The target is YbcN, a DNA base-flipping protein from Gammaproteobacteria, or possibly one domain of it. The site is a mostly helical surface where aromatic and aliphatic side chains lie beside an arginine and a lysine.

The target sequence: FRMVLKPWREKRSLSQNALSHMWYSEISEYLISRGKTFATPAWVKDALKHTYLGYETKDLVDVVTGDITTIQSLRHTSDLDTGEMYVFLCKVEAWAMNIGCHLTIPQSSEFQQLRDKQEA

The starting binder, a nanobody: EVQLVESGGGVVQPGGSLRLSCAASGFTDDDNIMYWYRQAAGIERELIASITDDGTTDYADSVKGRFTISRDNSENTMYLQMNSLRAEDTGLYYCVKLLIYSRRHPRFDYVWGQGTLVTVSS

In silico complex, binder last:
């Protein structure tokens, strides 16, 4: 029996979203190694979003009465454009370096390509 | 809730020594890493030393070999031993602590002390 898995190709651009999830895992491993056993990748994602994206205000309208209720909702990274996501990742990278966590930045990633374009 | 109080600053001649202290009070969900920053007039704040809760240290090149960061066994006080002081070490020295809130609304934050002034002059 043989299971065929296609290898990850180094020339394919790694999206900013995919890179963020790799970083949540790297940060999680780092924090857990220092005794922070609560710091799963999901926890890290929520903590960084809360810290660097924050909340947005939404209005909910009751379709029967027309009443408006205002709530606070944590911003989603899926709502960020390419530039906003880049800024968020820069903040995450700087924070990780400040705590001693050395994140991996693949040369072919969209994040690295965007940084190279700003320098060009 | 968490408060940092620095002490030990003062006036010293070049080549002299000072020992700064930082007393931390209050509660956080978790303890992680503390820092010393300094700021000279008209210049951005500079990270000069850090120490983790397990005692791992790091230093800026500008102070390496002259300054020593440490924490006492009570884990509530951090120190900075500054030796071979130079005029360029003059500035306001800040104690900083990373706060980790691990519960309902997880987040990271930093708390800063008010600073203690170090003046190196002849």
């Amino acid at each position: 029996f043989r299971m065929v898995l296609k290898p990850w190709r180094e020339k394919r651009s790694l999206s900013q979203n995919a890179l963020s999830h790799m970083w949540y895992s790297e940060i999680s491993e780092y924090l857990i190694s220092r005794g922070k056993t609560f710091a799963t990748p999901a926890w890290v994602k929520d903590a960084l979003k809360h810290t660097y994206l924050g909340y947005e205000t939404k209005d909910l309208v009751d379709v029967v009465t027309g009443d408006i209720t205002t709530i606070q909702s944590l911003r989603h990274t899926s709502d960020l454009d390419t530039g906003e996501m880049y800024v968020f990742l820069c903040k995450v990278e700087a924070w990780a370096m400040n705590i001693g966590c050395h994140l991996t930045i693949p040369q072919s990633s969209e994040f690295q390509q965007l940084r190279d374009k700003q320098e060009a | 809730e968490v408060q940092l109080v620095e002490s030990g600053g003062g006036v010293v001649q070049p080549g002299g020594s000072l020992r700064l202290s930082c007393a931390a009070s209050g509660f956080t969900d978790d303890d992680n890493i503390m820092y010393w920053y300094r700021q000279a007039a008209g210049i951005e704040r500079e990270l000069i030393a850090s120490i983790t809760d397990d005692g791992t240290t790091d230093y800026a090149d500008s102070v390496k070999g002259r300054f020593t960061i440490s924490r006492d066994n009570s884990e509530n006080t951090m120190y900075l031993q500054m030796n071979s002081l130079r005029a360029e070490d003059t500035g306001l020295y800040y104690c900083v602590k990373l706060l980790i809130y691990s519960r309902r609304h997880p987040r990271f934050d930093y708390v800063w002390g008010q600073g203690t002034l170090v003046t190196v002059s002849s």

Numbering runs sequentially along each chain and follows no antibody scheme. All structures are predictions, and every binding verdict is computed from them rather than measured. At the start, the binder's CDR1 and CDR2 loops bring aspartates to target R34 and K36, while CDR3 covers target F38, W43 and W95.

Binder N32 only grazes target L31 and K36, as binder R107 does target A47, H50 and T51. What is the verdict on N32->G with R107->S?

Strongly unfavourable: predicted binding falls far, and the starting design stays. The variant has no reliable placement on the target. Such light contacts do not explain the loss, though either residue might help shape its loop.

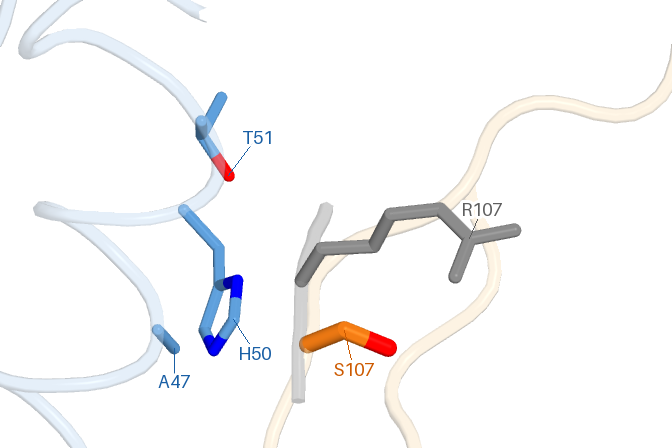
R107->S beside target A47, H50 and T51, with the old side chain gray, the new one orange and target residues blue. These views use one predicted model apiece and draw its polar contacts as dashes; the text follows the consensus of the predictions, so the two can differ.

In CDR3, I100 rests against target F38 and W43, and H105 hydrogen-bonds to target Y55. Would a variant with I100->V and H105->P beat the starting design?

Probably not; it is predicted to fall short and is dropped. Its position on the target is uncertain. The shorter valine may fill the space by the aromatic rings less well, but this round cannot separate the substitutions.

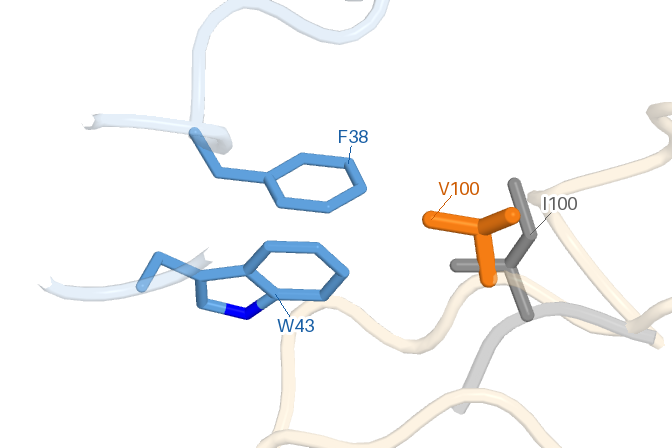
I100->V beside target F38 and W43.

In CDR1, N32 brushes target L31 and K36, while Y35 lies against target N98 and hydrogen-bonds to its side chain and backbone. Does N32->D with Y35->F improve binding?

Yes, in the prediction, and both substitutions carry forward. D32 makes a backbone hydrogen bond with target K36, and F35 meets target I99. Elsewhere, binder D31 gains a salt bridge to target K36 and contact with F38, and binder D58 pairs with target R34. Extra negative charge plausibly suits this basic patch, and phenylalanine suits an isoleucine neighbour, but neither earns the credit alone.

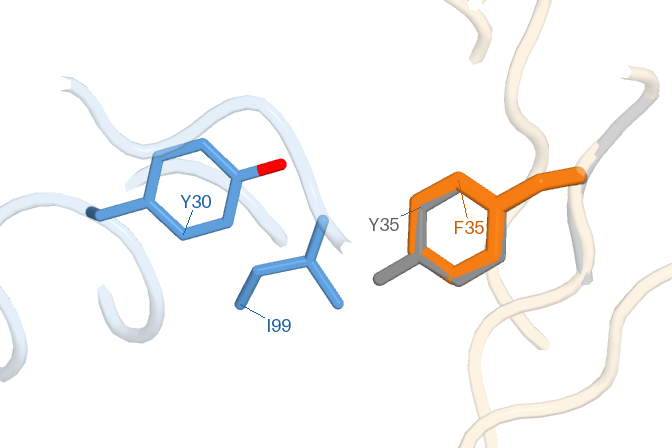
Y35->F near target Y30 and I99, with the old binder laid onto the new pose.

I33 in CDR1 skims target L31, R34 and K36, and Y101 in CDR3 just reaches target W43. Is I33->L with Y101->P an upgrade or a downgrade?

A large predicted downgrade, so neither is kept. No dependable complex emerges, and the old contacts offer little explanation. Proline restricts the backbone and might distort CDR3 next to binder I100.

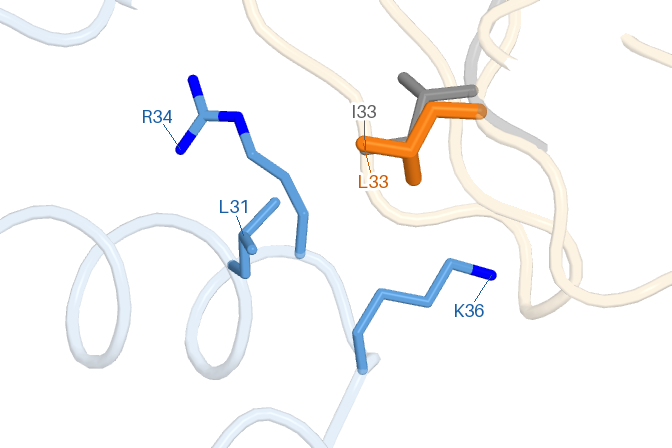
I33->L among target L31, R34 and K36.

Binder D31 forms a salt bridge with target K36 and leans on F38, while binder R107 sits at the edge of target A47, H50 and T51. How should D31->I with R107->T be judged?

Very unfavourably: predicted binding drops far below the best design so far, with no trustworthy pose. Both variants that replace R107 fare badly, hinting at a role beyond its sparse contacts, but each carries another substitution.

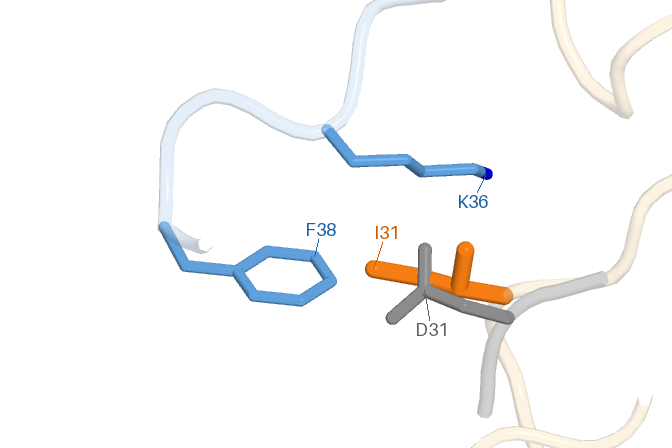
D31->I near target K36 and F38, with the variant laid onto the earlier design's pose.

In CDR3, S102 touches target F38 and makes a backbone hydrogen bond with W43. Binder F108 nestles among target L31, W43, A47, L48 and W95, with a backbone hydrogen bond to T51. If built, would S102->E with F108->G outdo the best design so far?

Probably not; it is expected to fall far short and is set aside. The binder cannot be placed with confidence. Glycine removes the whole ring from a hydrophobic pocket, a likely cause, although a charged glutamate beside aromatic rings could also cost something.

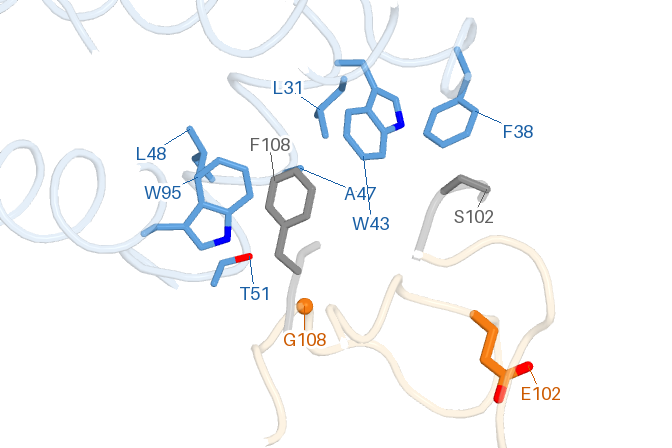
F108->G and S102->E with target L31, F38, W43, A47, L48, T51 and W95, the variant laid onto the earlier design's pose.

Binder S102 still contacts target F38 and W43. Further along CDR3, Y110 lies against target W95, N98 and I99 and hydrogen-bonds to the W95 backbone. Does S102->P with Y110->L help binding?

Yes, by a large predicted margin, making this the best design so far. P102 keeps the serine's contacts, and L110 rests on target N98. Binder Y37, in the framework, gains a hydrogen bond to the backbone of target M97, and binder H105 regains one to target Y55. Proline may steady the loop, and the smaller leucine may let the framework approach; their shares are unresolved.

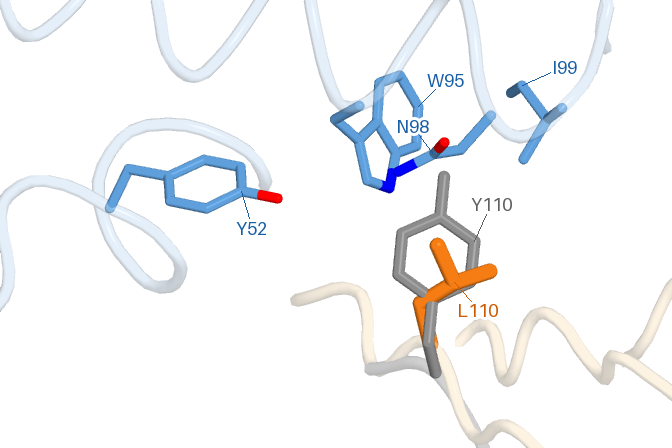
Y110->L beside target Y52, W95, N98 and I99.

Binder D31 pairs with target K36 and touches F38. P106 in CDR3 sits against target W43, A47 and H50, with a backbone hydrogen bond to H50. Is D31->Y with P106->Q a step up or down?

Neither; the prediction is a sideways move, and it is not adopted. Y31 lies against target K36 and F38, Q106 keeps the proline's contacts and adds target D46, and binder I33 loses touch with target K36. New packing may offset the missing salt bridge.

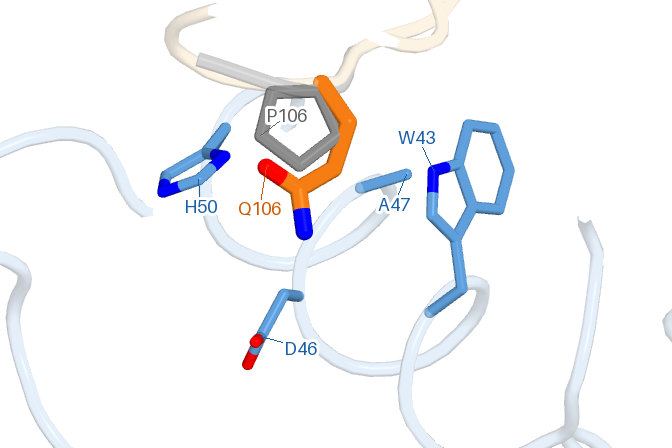
P106->Q beside target W43, D46, A47 and H50.

Binder I100 contacts target K36, F38 and W43, and binder F108 occupies the pocket lined by target W43 and W95. What verdict goes to I100->Y with F108->W?

Decidedly unfavourable: computed binding goes far down, and both are discarded. No convincing pose is found. Both substitutions add bulk at positions already in close contact, so crowding at either is a reasonable guess.

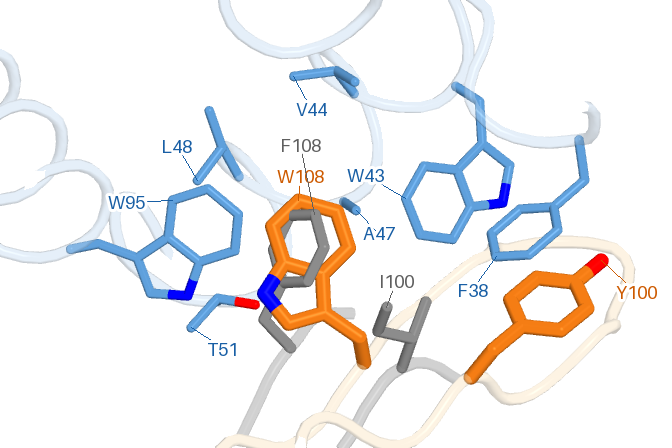
F108->W and I100->Y with target F38, W43, V44, A47, L48, T51 and W95.

Binder D31 holds its salt bridge to target K36 and its contact with F38, while binder P102 meets target F38 and W43. Would D31->I with P102->S beat the best design so far?

Probably not; they are predicted to be about even, so D31 and P102 stay. I31 lies against target K36 and F38, and serine reproduces the proline's contacts. Unless the substitutions cancel out, both positions are tolerant. That points indirectly to R107->T for the earlier loss alongside D31->I, and to Y110->L for the large gain.

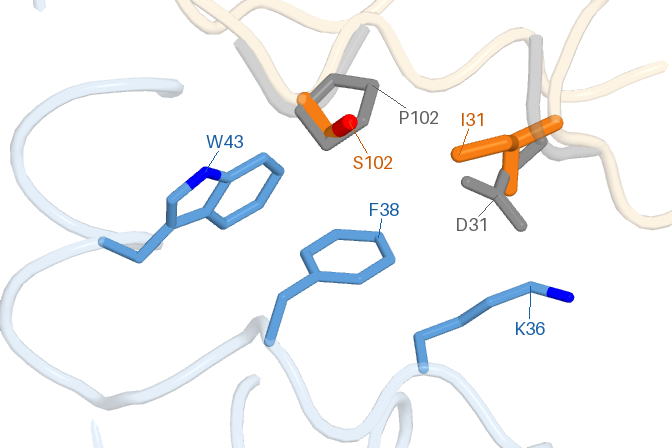
D31->I and P102->S beside target K36, F38 and W43.

Binder D32 makes a backbone hydrogen bond with target K36, and binder F108 fills the hydrophobic pocket. Does D32->W with F108->H improve binding?

No, predicted binding is far worse, and neither is retained. The pose is too uncertain to read. Histidine is smaller and more polar than phenylalanine and probably suits the pocket poorly, while tryptophan replaces a charge near the lysine with considerable bulk.

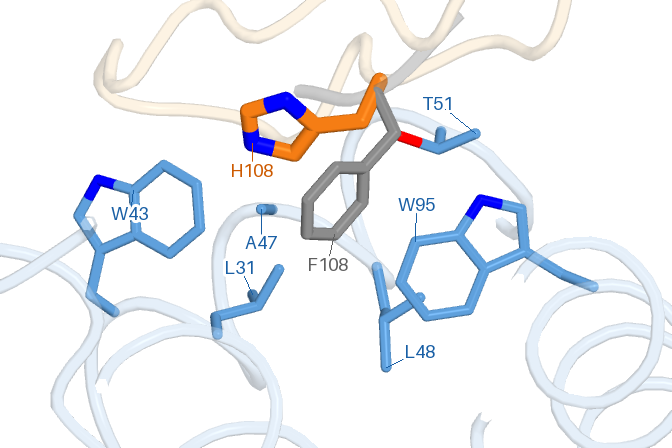
F108->H among target L31, W43, A47, L48, T51 and W95, with the variant laid onto the earlier design's pose.

D58 in CDR2 forms a salt bridge with target R34, and binder F108 touches target L31, W43, A47, L48 and W95. Is D58->G with F108->Y an upgrade or a downgrade?

A steep computed downgrade, with no credible placement, so the best design so far stands. Tyrosine adds only a hydroxyl, but a snug nonpolar pocket may have no room or partner for it. The loss of the salt bridge could equally contribute.

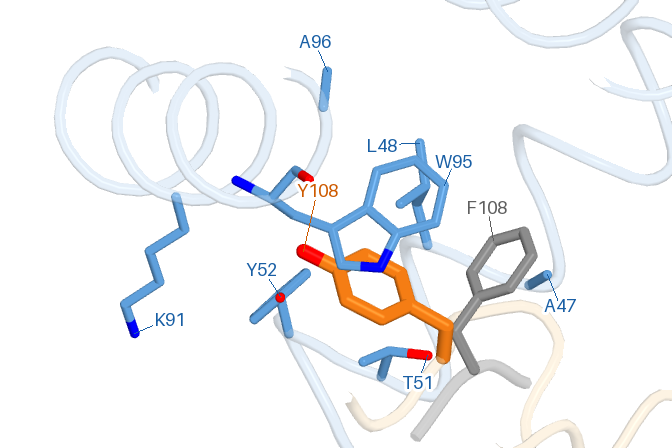
F108->Y near target A47, L48, T51, Y52, K91, W95 and A96, with the variant laid onto the earlier design's pose.

Binder F35 rests on target I99, and binder I100 on target K36, F38 and W43. What is the verdict on F35->Y with I100->V?

Unfavourable; modelled binding goes down and the pair is dropped. Y35 keeps contact with target I99 and adds a hydrogen bond to target Y30. V100 still touches target F38 and W43 but no longer K36. Valine now features in two losing variants, suggesting that isoleucine's extra carbon matters.

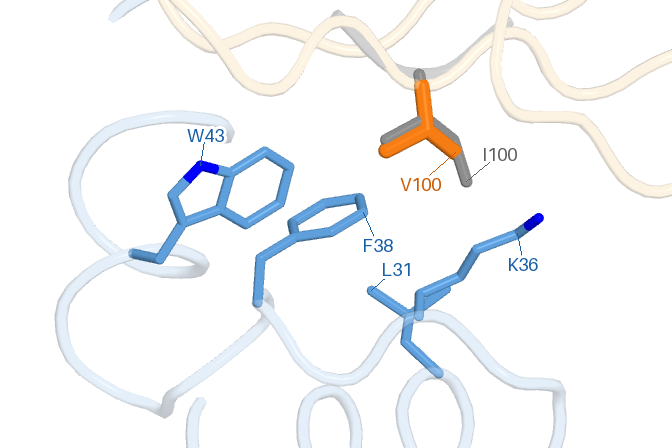
I100->V beside target L31, K36, F38 and W43.

Binder F35 contacts target I99, and binder H105 hydrogen-bonds to target Y55. If built, would F35->Y with H105->P overtake the best design so far?

Most likely, yes: predicted binding improves, and both carry forward. Y35 again touches target I99 and bonds to Y30. P105 trades the bond to target Y55 for packing against H50, and binder P106 loses its backbone hydrogen bond to that histidine. The added hydroxyl or a stiffer loop may be responsible. Each of these substitutions loses when paired with I100->V, which strengthens the case against valine.

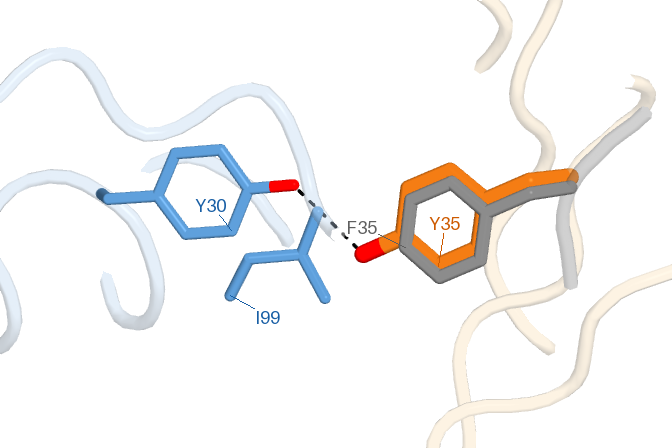
F35->Y beside target Y30 and I99.

Binder Y35 engages target Y30 and I99, and binder L110 sits against target N98. Does Y35->W with L110->Y strengthen binding?

No, it is predicted to weaken it greatly, and neither is kept. The pose shifts: W35 lies against target N98 and I99 and hydrogen-bonds to the N98 backbone, while Y110 bonds to target W95. Binder D31 leaves target F38, binder D32 loses its bond to target K36, and binder I33 moves from target R34 to I99. New links from binder D53 to target R34 and binder I100 to target K36 apparently do not compensate. The larger rings may push the binder out of its better seating.

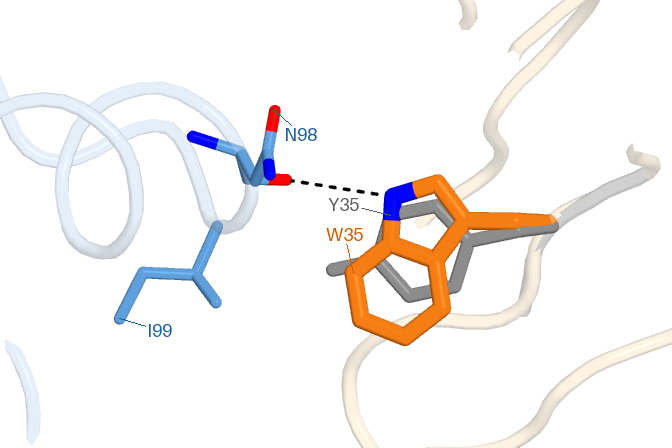
Y35->W near target N98 and I99, with the old binder laid onto the new pose.

Binder P105 leans on target H50, and binder F108 sits in the hydrophobic pocket. Is P105->N with F108->M a step up or down?

A predicted step down, so both are left behind. N105 hydrogen-bonds to target Y55, and M108 keeps all the phenylalanine's partners. Binder R107 and L110 gain contact with target H50 and I99 respectively, while binder P106 loses target D46. These contacts do not explain the decline; a flexible methionine may fill the pocket less well than a ring, or the loop may miss its proline.

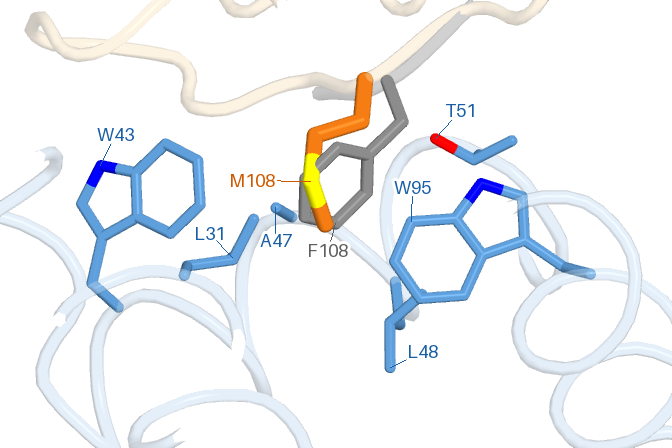
F108->M among target L31, W43, A47, L48, T51 and W95.

The overall best design carries N32->D, S102->P, H105->P and Y110->L, with position 35 back at its original tyrosine. It is predicted to bind far better than the start, with a confidently modelled interface.

Its sequence: EVQLVESGGGVVQPGGSLRLSCAASGFTDDDDIMYWYRQAAGIERELIASITDDGTTDYADSVKGRFTISRDNSENTMYLQMNSLRAEDTGLYYCVKLLIYPRRPPRFDLVWGQGTLVTVSS

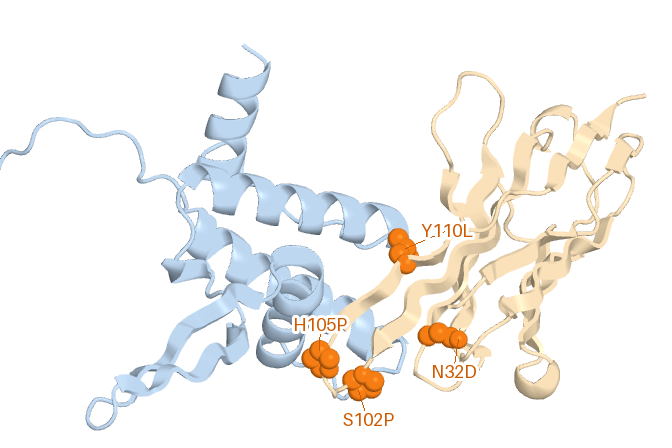
The whole final complex, with the target pale blue, the binder pale orange and side chains that differ from the start as orange spheres.

What, then, does this target want from a binder?

The predictions favour a hydrophobic CDR3 centre of the proper size: phenylalanine at 108 among target L31, W43, A47, L48 and W95, and isoleucine at 100 against target K36, F38 and W43. Beside it, they favour aspartates at binder 32, 53 and 58 facing target K36 and R34, tyrosine at 35 reaching target Y30 and I99, and leucine at 110 with framework Y37 against target N98. Proline at binder 105 fits against target H50, while binder 31, 102 and 106 appear to accept alternatives.

They disfavour every tested replacement of binder F108, valine or tyrosine at 100, glycine or tryptophan at 32, proline at 101, added bulk at 35 and 110 together, and the loss of D58 or R107. Because the substitutions all come in pairs, each single-position preference remains an inference.